Target: DUF7660 domain-containing protein, from Eubacteriales: MENPVEQINNIANMDDFLNFVVRLAMDSKEHPEEWANTTITDYLGQMASWVDDCSVFDDTVDWEKVDYKTFAKILYMGKIYE

Starting design, an antibody Fv with VH and VL each numbered sequentially from its first residue: VH: QVQLQESGPGLVKPSETLSLTCTVSGGSSSISSHMYGWIRQPPGKGLEWIGSINGEGFTGYNPSLKSRVTISVDTSKNQFSLKMNSMTAADTAVYYCARLDRSGDWGTRQRGRLYLGYWGQGTLVTVSS VL: QSALTQPPSVSGAPGQRVAISCTGSSANIGGGNAVHWYQQLPRTAPKLLIYGNSQRASGVPDRFSGSQSGTSASLVITGLQPEDEADYFCQSIDRSLRAVVFGTGTKVTVL

Here is the predicted structure of the unmutated complex.
């Protein structure tokens, strides 16, 4: 998956978010060897772990009102976070 | 086994910028999949967390240092770096890089699970004219 | 003034038991944030000892044990050995300070 952080940083609306989610879904099918979390359970668990860790440090985000850009970050970190 | 090694100058003049690099090696782990951090320890004193970064560049900083600290990552070199501006004698310390890990599996409701699983050797940085 | 307070030193003879307290608050340990422990031998980097309140890191002998209750945690060393002479630090997350916080450190002396 090329330049996922760049795409995430450029998310400005719902369509950009949906494009990213579809790209991430296709990546799981096409490049499963690049995924640290290969079960639904592990994927969701690591999303939660990253939110717990990151919400301590990042005070620029309202973690009670997550926007599309932040949501895309969470979804991406489910792929790679360990 | 993952290994971390700090590199950079051991001497910095007052008001100048410290620049350190940590090289991550010795494992099959992608640097992108973990958080990494910088910790410092003034001689004879305790440990202070400076900040953390993941391999995709998402950062968190100790609020007491945030105004003068930048942490960055270069995944192609398996490296992450620390820059700290406006150094003073109070910043003299051993600087460690570390890989952060988490306690427990996703199935626990335990929070604050981040710990420093692997540490570099540390590098002494002295701030002196 | 530190978020996590430890006694400056404890001592024991070989074979004895020592305990190190880590006293926090509702912003850290008391908020359900796990406590981790590090051993620092003289002139070396810290090394992970205990994580998740009570789990031993790989290669750590079972004479080291950790526990947590309320706003405090404890590291216990039974069967104290000369090589256990080191500094010990607890660590947690503090959500008020928005930081990784370390305890003040405890020197263990083996008599």
């Amino acid at each position: 998956m090329e330049n996922p952080v760049e795409q995430i940083n450029n998310i400005a609306n719902m369509d950009d978010f949906l494009n990213f989610v579809v790209r991430l879904a296709m990546d799981s099918k096409e490049h499963p060897e690049e995924w640290a979390n290969t079960t639904i359970t592990d994927y969701l668990g690591q999303m939660a772990s990253w939110v717990d860790d990151c919400s301590v440090f990042d005070d620029t985000v309202d973690w009670e009102k997550v926007d599309y850009k932040t949501f895309a970050k969470i979804l991406y970190m489910g792929k790679i976070y360990e | 086994q993952v290994q971390l090694q700090e590199s950079g100058p051991g001497l910095v003049k007052p008001s100048e910028t410290l620049s350190l690099t940590c090289t991550v090696s010795g494992g099959s782990s992608s640097i992108s999949s973990h958080m990494y951090g910088w910790i410092r320890q003034p001689p004879g004193k305790g440990l202070e967390w400076i900040g953390s970064i993941n391999g995709e560049g998402f950062t968190g900083y100790n609020p007491s240092l945030k105004s003068r600290v930048t942490i960055s990552v270069d995944t192609s070199k398996n490296q992450f770096s620390l820059k700290m501006n406006s150094m003073t004698a109070a910043d003299t310390a051993v600087y460690y890089c570390a890989r952060l890990d988490r306690s427990g599996d996703w199935g626990t409701r335990q929070r604050g699970r981040l710990y420093l699983g692997y540490w570099g050797q540390g590098t002494l940085v002295t701030v002196s004219s | 003034q530190s978020a996590l307070t430890q006694p400056p030193s404890v001592s024991g003879a070989p074979g004895q038991r020592v305990a190190i307290s880590c006293t926090g608050s509702s912003a850290n340990i008391g908020g359900g944030n796990a406590v981790h422990w590090y051993q620092q031998l003289p002139r070396t980097a810290p090394k992970l000892l205990i994580y998740g309140n009570s789990q031993r890191a790989s290669g750590v002998p079972d004479r080291f044990s950790g526990s947590q209750s309320g706003t405090s945690a404890s590291l216990v060393i039974t069967g104290l050995q000369p090589e256990d002479e080191a500094d010990y630090f607890c660590q947690s997350i503090d959500r008020s300070l928005r930081a990784v916080v370390f305890g003040t450190g405890t020197k263990v002396t083996v008599l």

Every structure and every outcome below is computed, not measured, so all that is said about binding is a prediction.

## VH R102->H

R102 sits in CDR-H3. Its side chain hydrogen-bonds to target Q46 and to the backbone of target E82, and it also packs against S49, D53, Y81 and E82. The change swaps this long, charged side chain for a smaller ring.

Where does the R102->H mutant stand relative to the working design in binding the target?

Prediction: ahead of it.

In the model, H102 keeps both hydrogen bonds and its packing on Y81 and E82, but loses steady contact with S49 and D53. Nearby, VH W106 now packs on Q46. The contacts don't really explain a gain; they show only that histidine can hold the key bonds. H102 is carried forward.

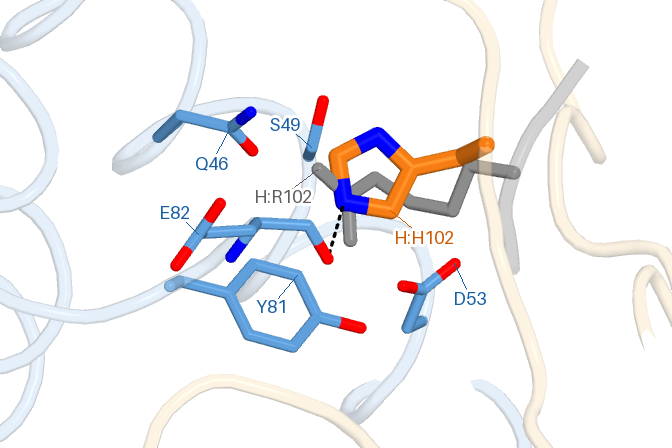
Close-up of VH R102->H, with the old side chain in gray, the new one in orange and target residues Q46, S49, D53, Y81 and E82 in blue. In every panel, a dashed line is a polar contact in that particular model; the text counts only contacts that most of the models share.

## VH G112->P

G112 is also in CDR-H3. It has no side chain to offer, but its backbone hydrogen-bonds to target D52.

What's the verdict on G112->P?

Prediction: unfavorable, with weaker binding expected.

P112 only grazes D52 and D53, and the backbone bond is gone. That fits simple chemistry: proline has no backbone N-H to donate. Contacts elsewhere fade too, including the hydrogen bond from VH S33 to target E82. G112 stays.

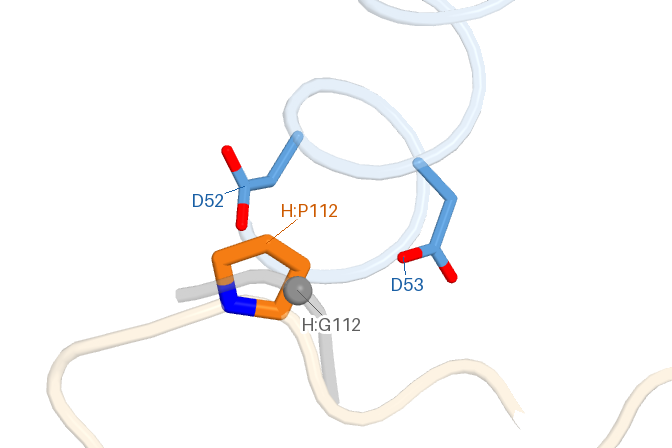
Close-up of VH G112->P with target residues D52 and D53.

## VL V100->I

V100, in CDR-L3, packs on target F57. Isoleucine is the same kind of side chain, one carbon larger.

What's the effect of V100->I on binding to the target?

Prediction: neutral.

I100 packs on F57 just as valine does. VH W106 loses its contacts with T41 and D42 in this model, yet the ranking hardly moves. One greasy side chain probably replaces the other without much consequence. V100 stays.

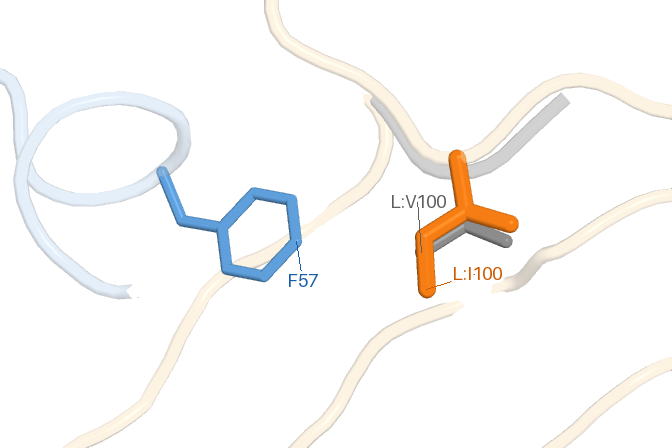
Close-up of VL V100->I with target residue F57.

## VL R98->Y

R98, in CDR-L3, hydrogen-bonds through its side chain to the backbone of target S55, V56 and D58, and packs on V56 and D59. The change trades its positive charge for an aromatic ring.

Does R98->Y make this a weaker binder of the target?

Prediction: yes, weaker.

Y98 still packs on V56, but the hydrogen bonds and the contact with D59 disappear. The likely reason is the loss of a charged, bond-rich side chain beside an acidic stretch of the target. R98 stays.

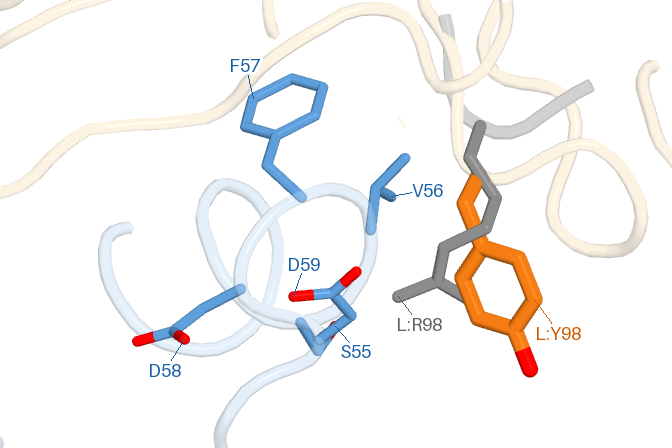
Close-up of VL R98->Y with target residues S55, V56, F57, D58 and D59.

## VH E56->W

E56, in CDR-H2, packs on target V5, Y76 and I80, a mostly greasy surface. Tryptophan is bulkier and aromatic.

Where does the E56->W mutant stand relative to the working design?

Prediction: level with it.

W56 covers more ground, packing on P4, V5, I8, Y76, M77 and I80. Meanwhile, VL R98 loses its packing on V56. More contact at one position doesn't bring a predicted gain here, and the contacts don't settle why. E56 stays.

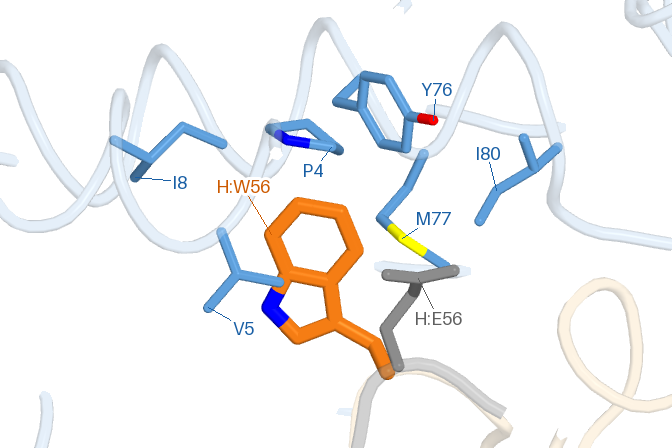
Close-up of VH E56->W with target residues P4, V5, I8, Y76, M77 and I80.

## VH L100->I

L100 lies in CDR-H3 but makes no steady contact with the target. Isoleucine has the same atoms, branched differently.

What's the verdict on L100->I?

Prediction: unfavorable, with weaker binding expected.

I100 doesn't touch the target either. The differences appear elsewhere: VH S33 loses its backbone-to-backbone hydrogen bond with target E82, and VH H34 no longer packs on that residue. Position 100 may affect how the loops are held, but the contacts can't confirm it. L100 stays.

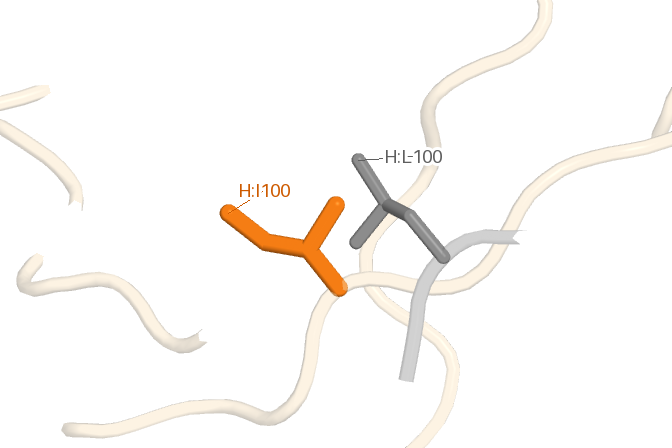
Close-up of VH L100->I, with no target residue close enough to be drawn.

## VH N54->T with F58->D

This mutant carries two changes in CDR-H2. N54 only brushes target W50 and M77, while F58 packs on W50, K73 and M77.

What's the effect of N54->T plus F58->D on binding?

Prediction: positive.

D58 gives up the aromatic packing and forms a salt bridge with target K73, an attraction of opposite charges that may well help. T54 merely grazes Y81, and VH E56 now packs on M77. Because the changes arrive together, neither can claim the gain alone. Both are carried forward.

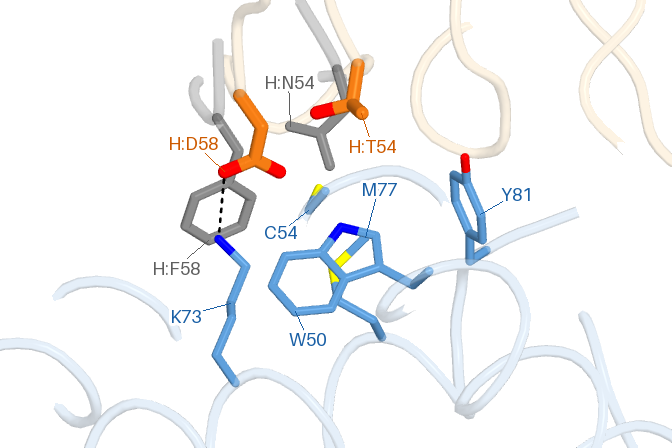
Close-up of VH N54->T and F58->D with target residues W50, C54, K73, M77 and Y81.

## VH E56->M

Back to E56, which in the working design packs on target Y76, M77 and I80. Methionine is uncharged, flexible and greasy.

Does E56->M make this a weaker binder of the target?

Prediction: no, binding is essentially unchanged.

M56 packs on V5, Y76 and M77. Other contacts shift both ways: VH R113 gains a hydrogen bond to S49, while VH G112 loses its backbone bond to D52. As with tryptophan, losing the glutamate's charge costs little, perhaps because it has no salt bridge here to lose. E56 stays.

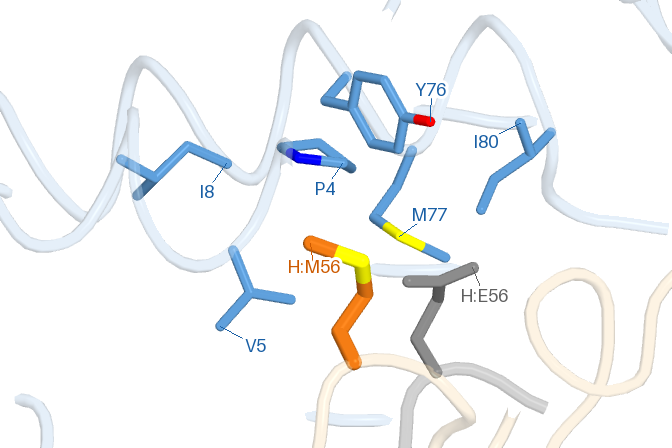
Close-up of VH E56->M with target residues P4, V5, I8, Y76, M77 and I80.

## VH G57->L

G57, in CDR-H2, has no steady contact with the target. Leucine gives the position a greasy side chain.

Where does the G57->L mutant stand relative to the working design?

Prediction: ahead of it.

L57 packs on target V5, Y76 and M77, and its backbone hydrogen-bonds to K73. VH T54 now packs on W50 and Y81, although E56 loses its contacts with M77 and I80. Filling a bare spot beside greasy residues is the probable benefit. L57 is carried forward.

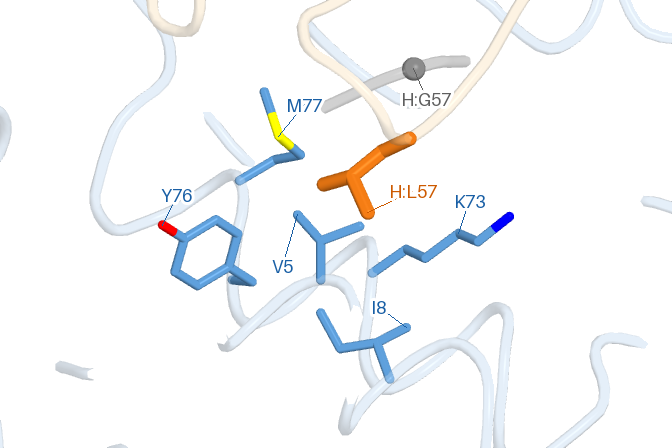
Close-up of VH G57->L, the old binder laid onto the new pose, with target residues V5, I8, K73, Y76 and M77.

## VL R98->L

R98 still hydrogen-bonds to the backbone of target S55, V56 and D58, and packs on V56 and D59. Leucine is shorter and uncharged.

What's the verdict on R98->L?

Prediction: unfavorable, with weaker binding expected.

L98 makes only glancing contact with V56, F57 and D59, and every hydrogen bond is lost. Like tyrosine, leucine can't replace arginine's positive charge near these acidic residues, which probably matters. R98 stays.

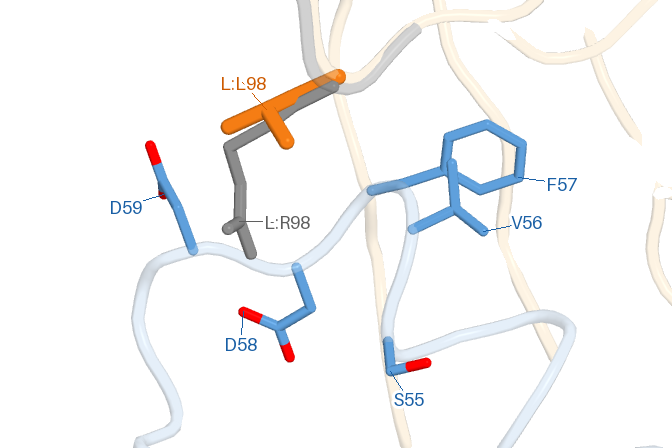
Close-up of VL R98->L with target residues S55, V56, F57, D58 and D59.

## VH G112->E

In the working design, G112 only grazes target D52. Glutamate adds a long, negative side chain.

What's the effect of G112->E on binding?

Prediction: neutral.

E112 finds no steady contact. Its neighbor VH R113 gains salt bridges with target D52 and D53, while T54 loses its packing on Y81. Those salt bridges may offset the cost of a negative charge near acidic residues. G112 stays.

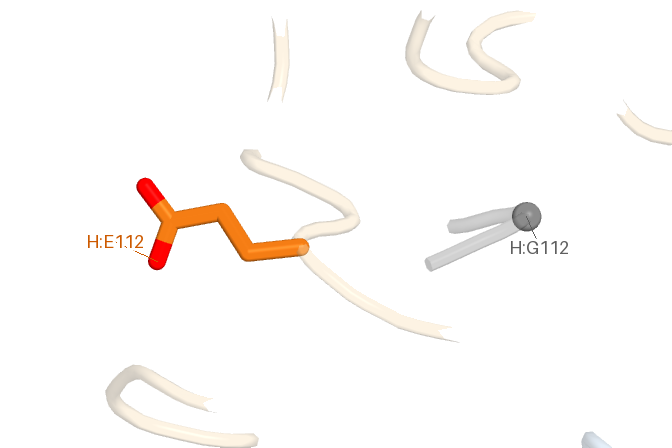
Close-up of VH G112->E, the old binder laid onto the new pose, with no target residue close enough to be drawn.

## VL A99->F with V100->F

Two neighbors in CDR-L3 change together. A99 grazes target V56 and F57, and V100 packs on F57.

Does A99->F plus V100->F make this a weaker binder of the target?

Prediction: yes, weaker.

Both phenylalanines pack on F57, but VL I93 loses its contact there, and R98 loses its hydrogen bond to the backbone of V56. Two bulky rings may crowd the loop. The mutant can't say which one does the harm. A99 and V100 stay.

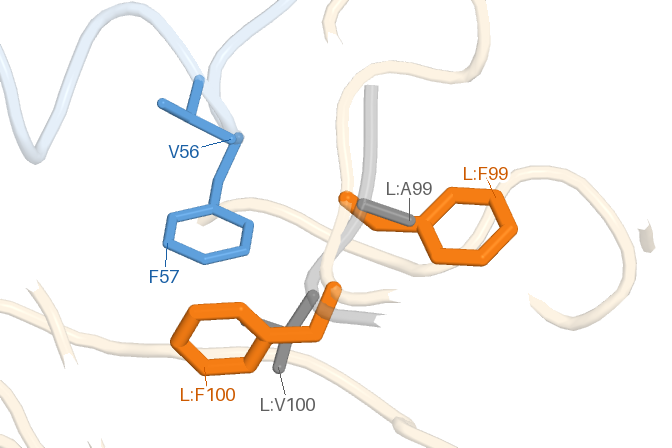
Close-up of VL A99->F and V100->F with target residues V56 and F57.

## VH G112->H

G112 comes up again, still only grazing target D52. Histidine offers a mid-sized ring.

Where does the G112->H mutant stand relative to the working design?

Prediction: ahead of it.

H112 makes a backbone hydrogen bond to D52 and packs on V56. VH H102 also regains contact with S49, though VL R98 loses its bond to the backbone of D58. The ring probably adds contact that glycine can't. H112 is carried forward.

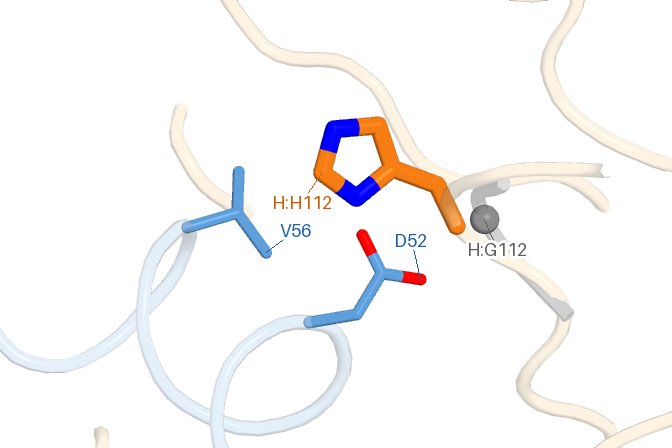
Close-up of VH G112->H with target residues D52 and V56.

## VH L100->E

L100 still has no steady target contact. Glutamate swaps its greasy side chain for a negative one.

What's the verdict on L100->E?

Prediction: unfavorable, with weaker binding expected.

E100 doesn't reach the target either. Elsewhere, L57 loses its packing on Y76 and T54 its packing on Y81. Charge alone can't be the whole story, since uncharged isoleucine also falls behind at this position. The contacts leave the cause open. L100 stays.

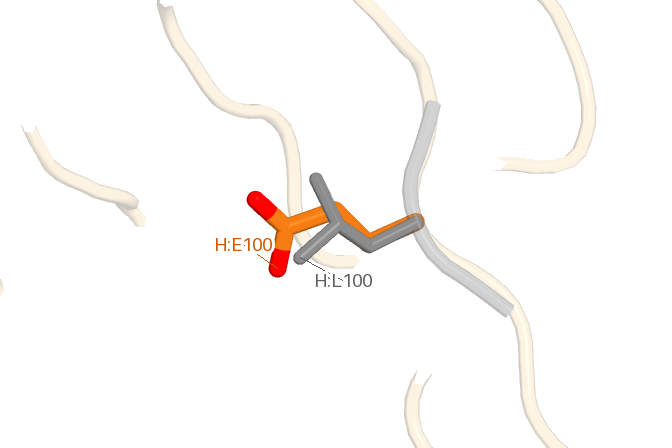
Close-up of VH L100->E, with no target residue close enough to be drawn.

## VH R113->P with VL R95->Y

This mutant changes one residue in each chain. VH R113, in CDR-H3, hydrogen-bonds to target S49; VL R95, in CDR-L3, only grazes V56.

What's the effect of R113->P plus R95->Y on binding?

Prediction: negative.

P113 loses the bond to S49 and merely brushes D52 and D53, while Y95 still only grazes V56. H102 loses its packing on S49 as well. Removing two positive charges near an acidic surface may hurt, but the two effects can't be separated. Both arginines stay.

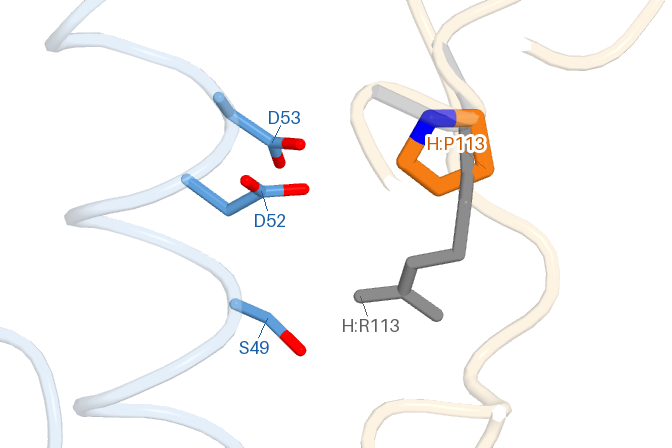
Close-up of VH R113->P with target residues S49, D52 and D53.

## The final design

The overall best is the G112->H mutant, which carries VH N54->T, G57->L, F58->D, R102->H and G112->H. It is predicted to be far ahead of the start.

Final design: VH: QVQLQESGPGLVKPSETLSLTCTVSGGSSSISSHMYGWIRQPPGKGLEWIGSITGELDTGYNPSLKSRVTISVDTSKNQFSLKMNSMTAADTAVYYCARLDHSGDWGTRQRHRLYLGYWGQGTLVTVSS VL: QSALTQPPSVSGAPGQRVAISCTGSSANIGGGNAVHWYQQLPRTAPKLLIYGNSQRASGVPDRFSGSQSGTSASLVITGLQPEDEADYFCQSIDRSLRAVVFGTGTKVTVL

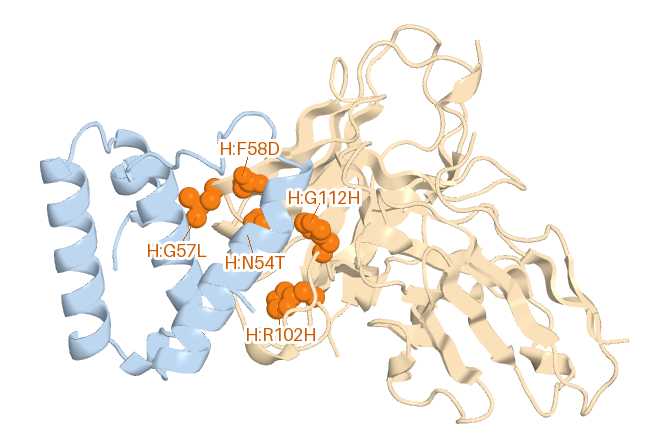
The whole final complex, with the target in pale blue, the binder in pale orange and the side chains that differ from the start as orange spheres.

## What this target wants from a binder

The predictions favor positive charge facing the target's acidic stretch. VL R98 is the clearest case: neither tyrosine nor leucine replaces it. VH K66 and R111 form salt bridges with target D59 and D52 in the final model, though neither was varied. VH R113 and VL R95 look worth keeping as a pair.

In CDR-H2, the predictions favor a greasy side chain at 57, against V5, Y76 and M77. Aspartate at 58 can pair with K73, but its benefit was seen only alongside N54->T. Position 56 tolerates glutamate, tryptophan or methionine.

In CDR-H3, histidine is favored at 102 and 112. At 112, glutamate is merely neutral and proline is best avoided. Leucine should stay at 100, even though it doesn't touch the target. In CDR-L3, a modest greasy residue suits position 100, next to F57; phenylalanine at both 99 and 100 is best avoided.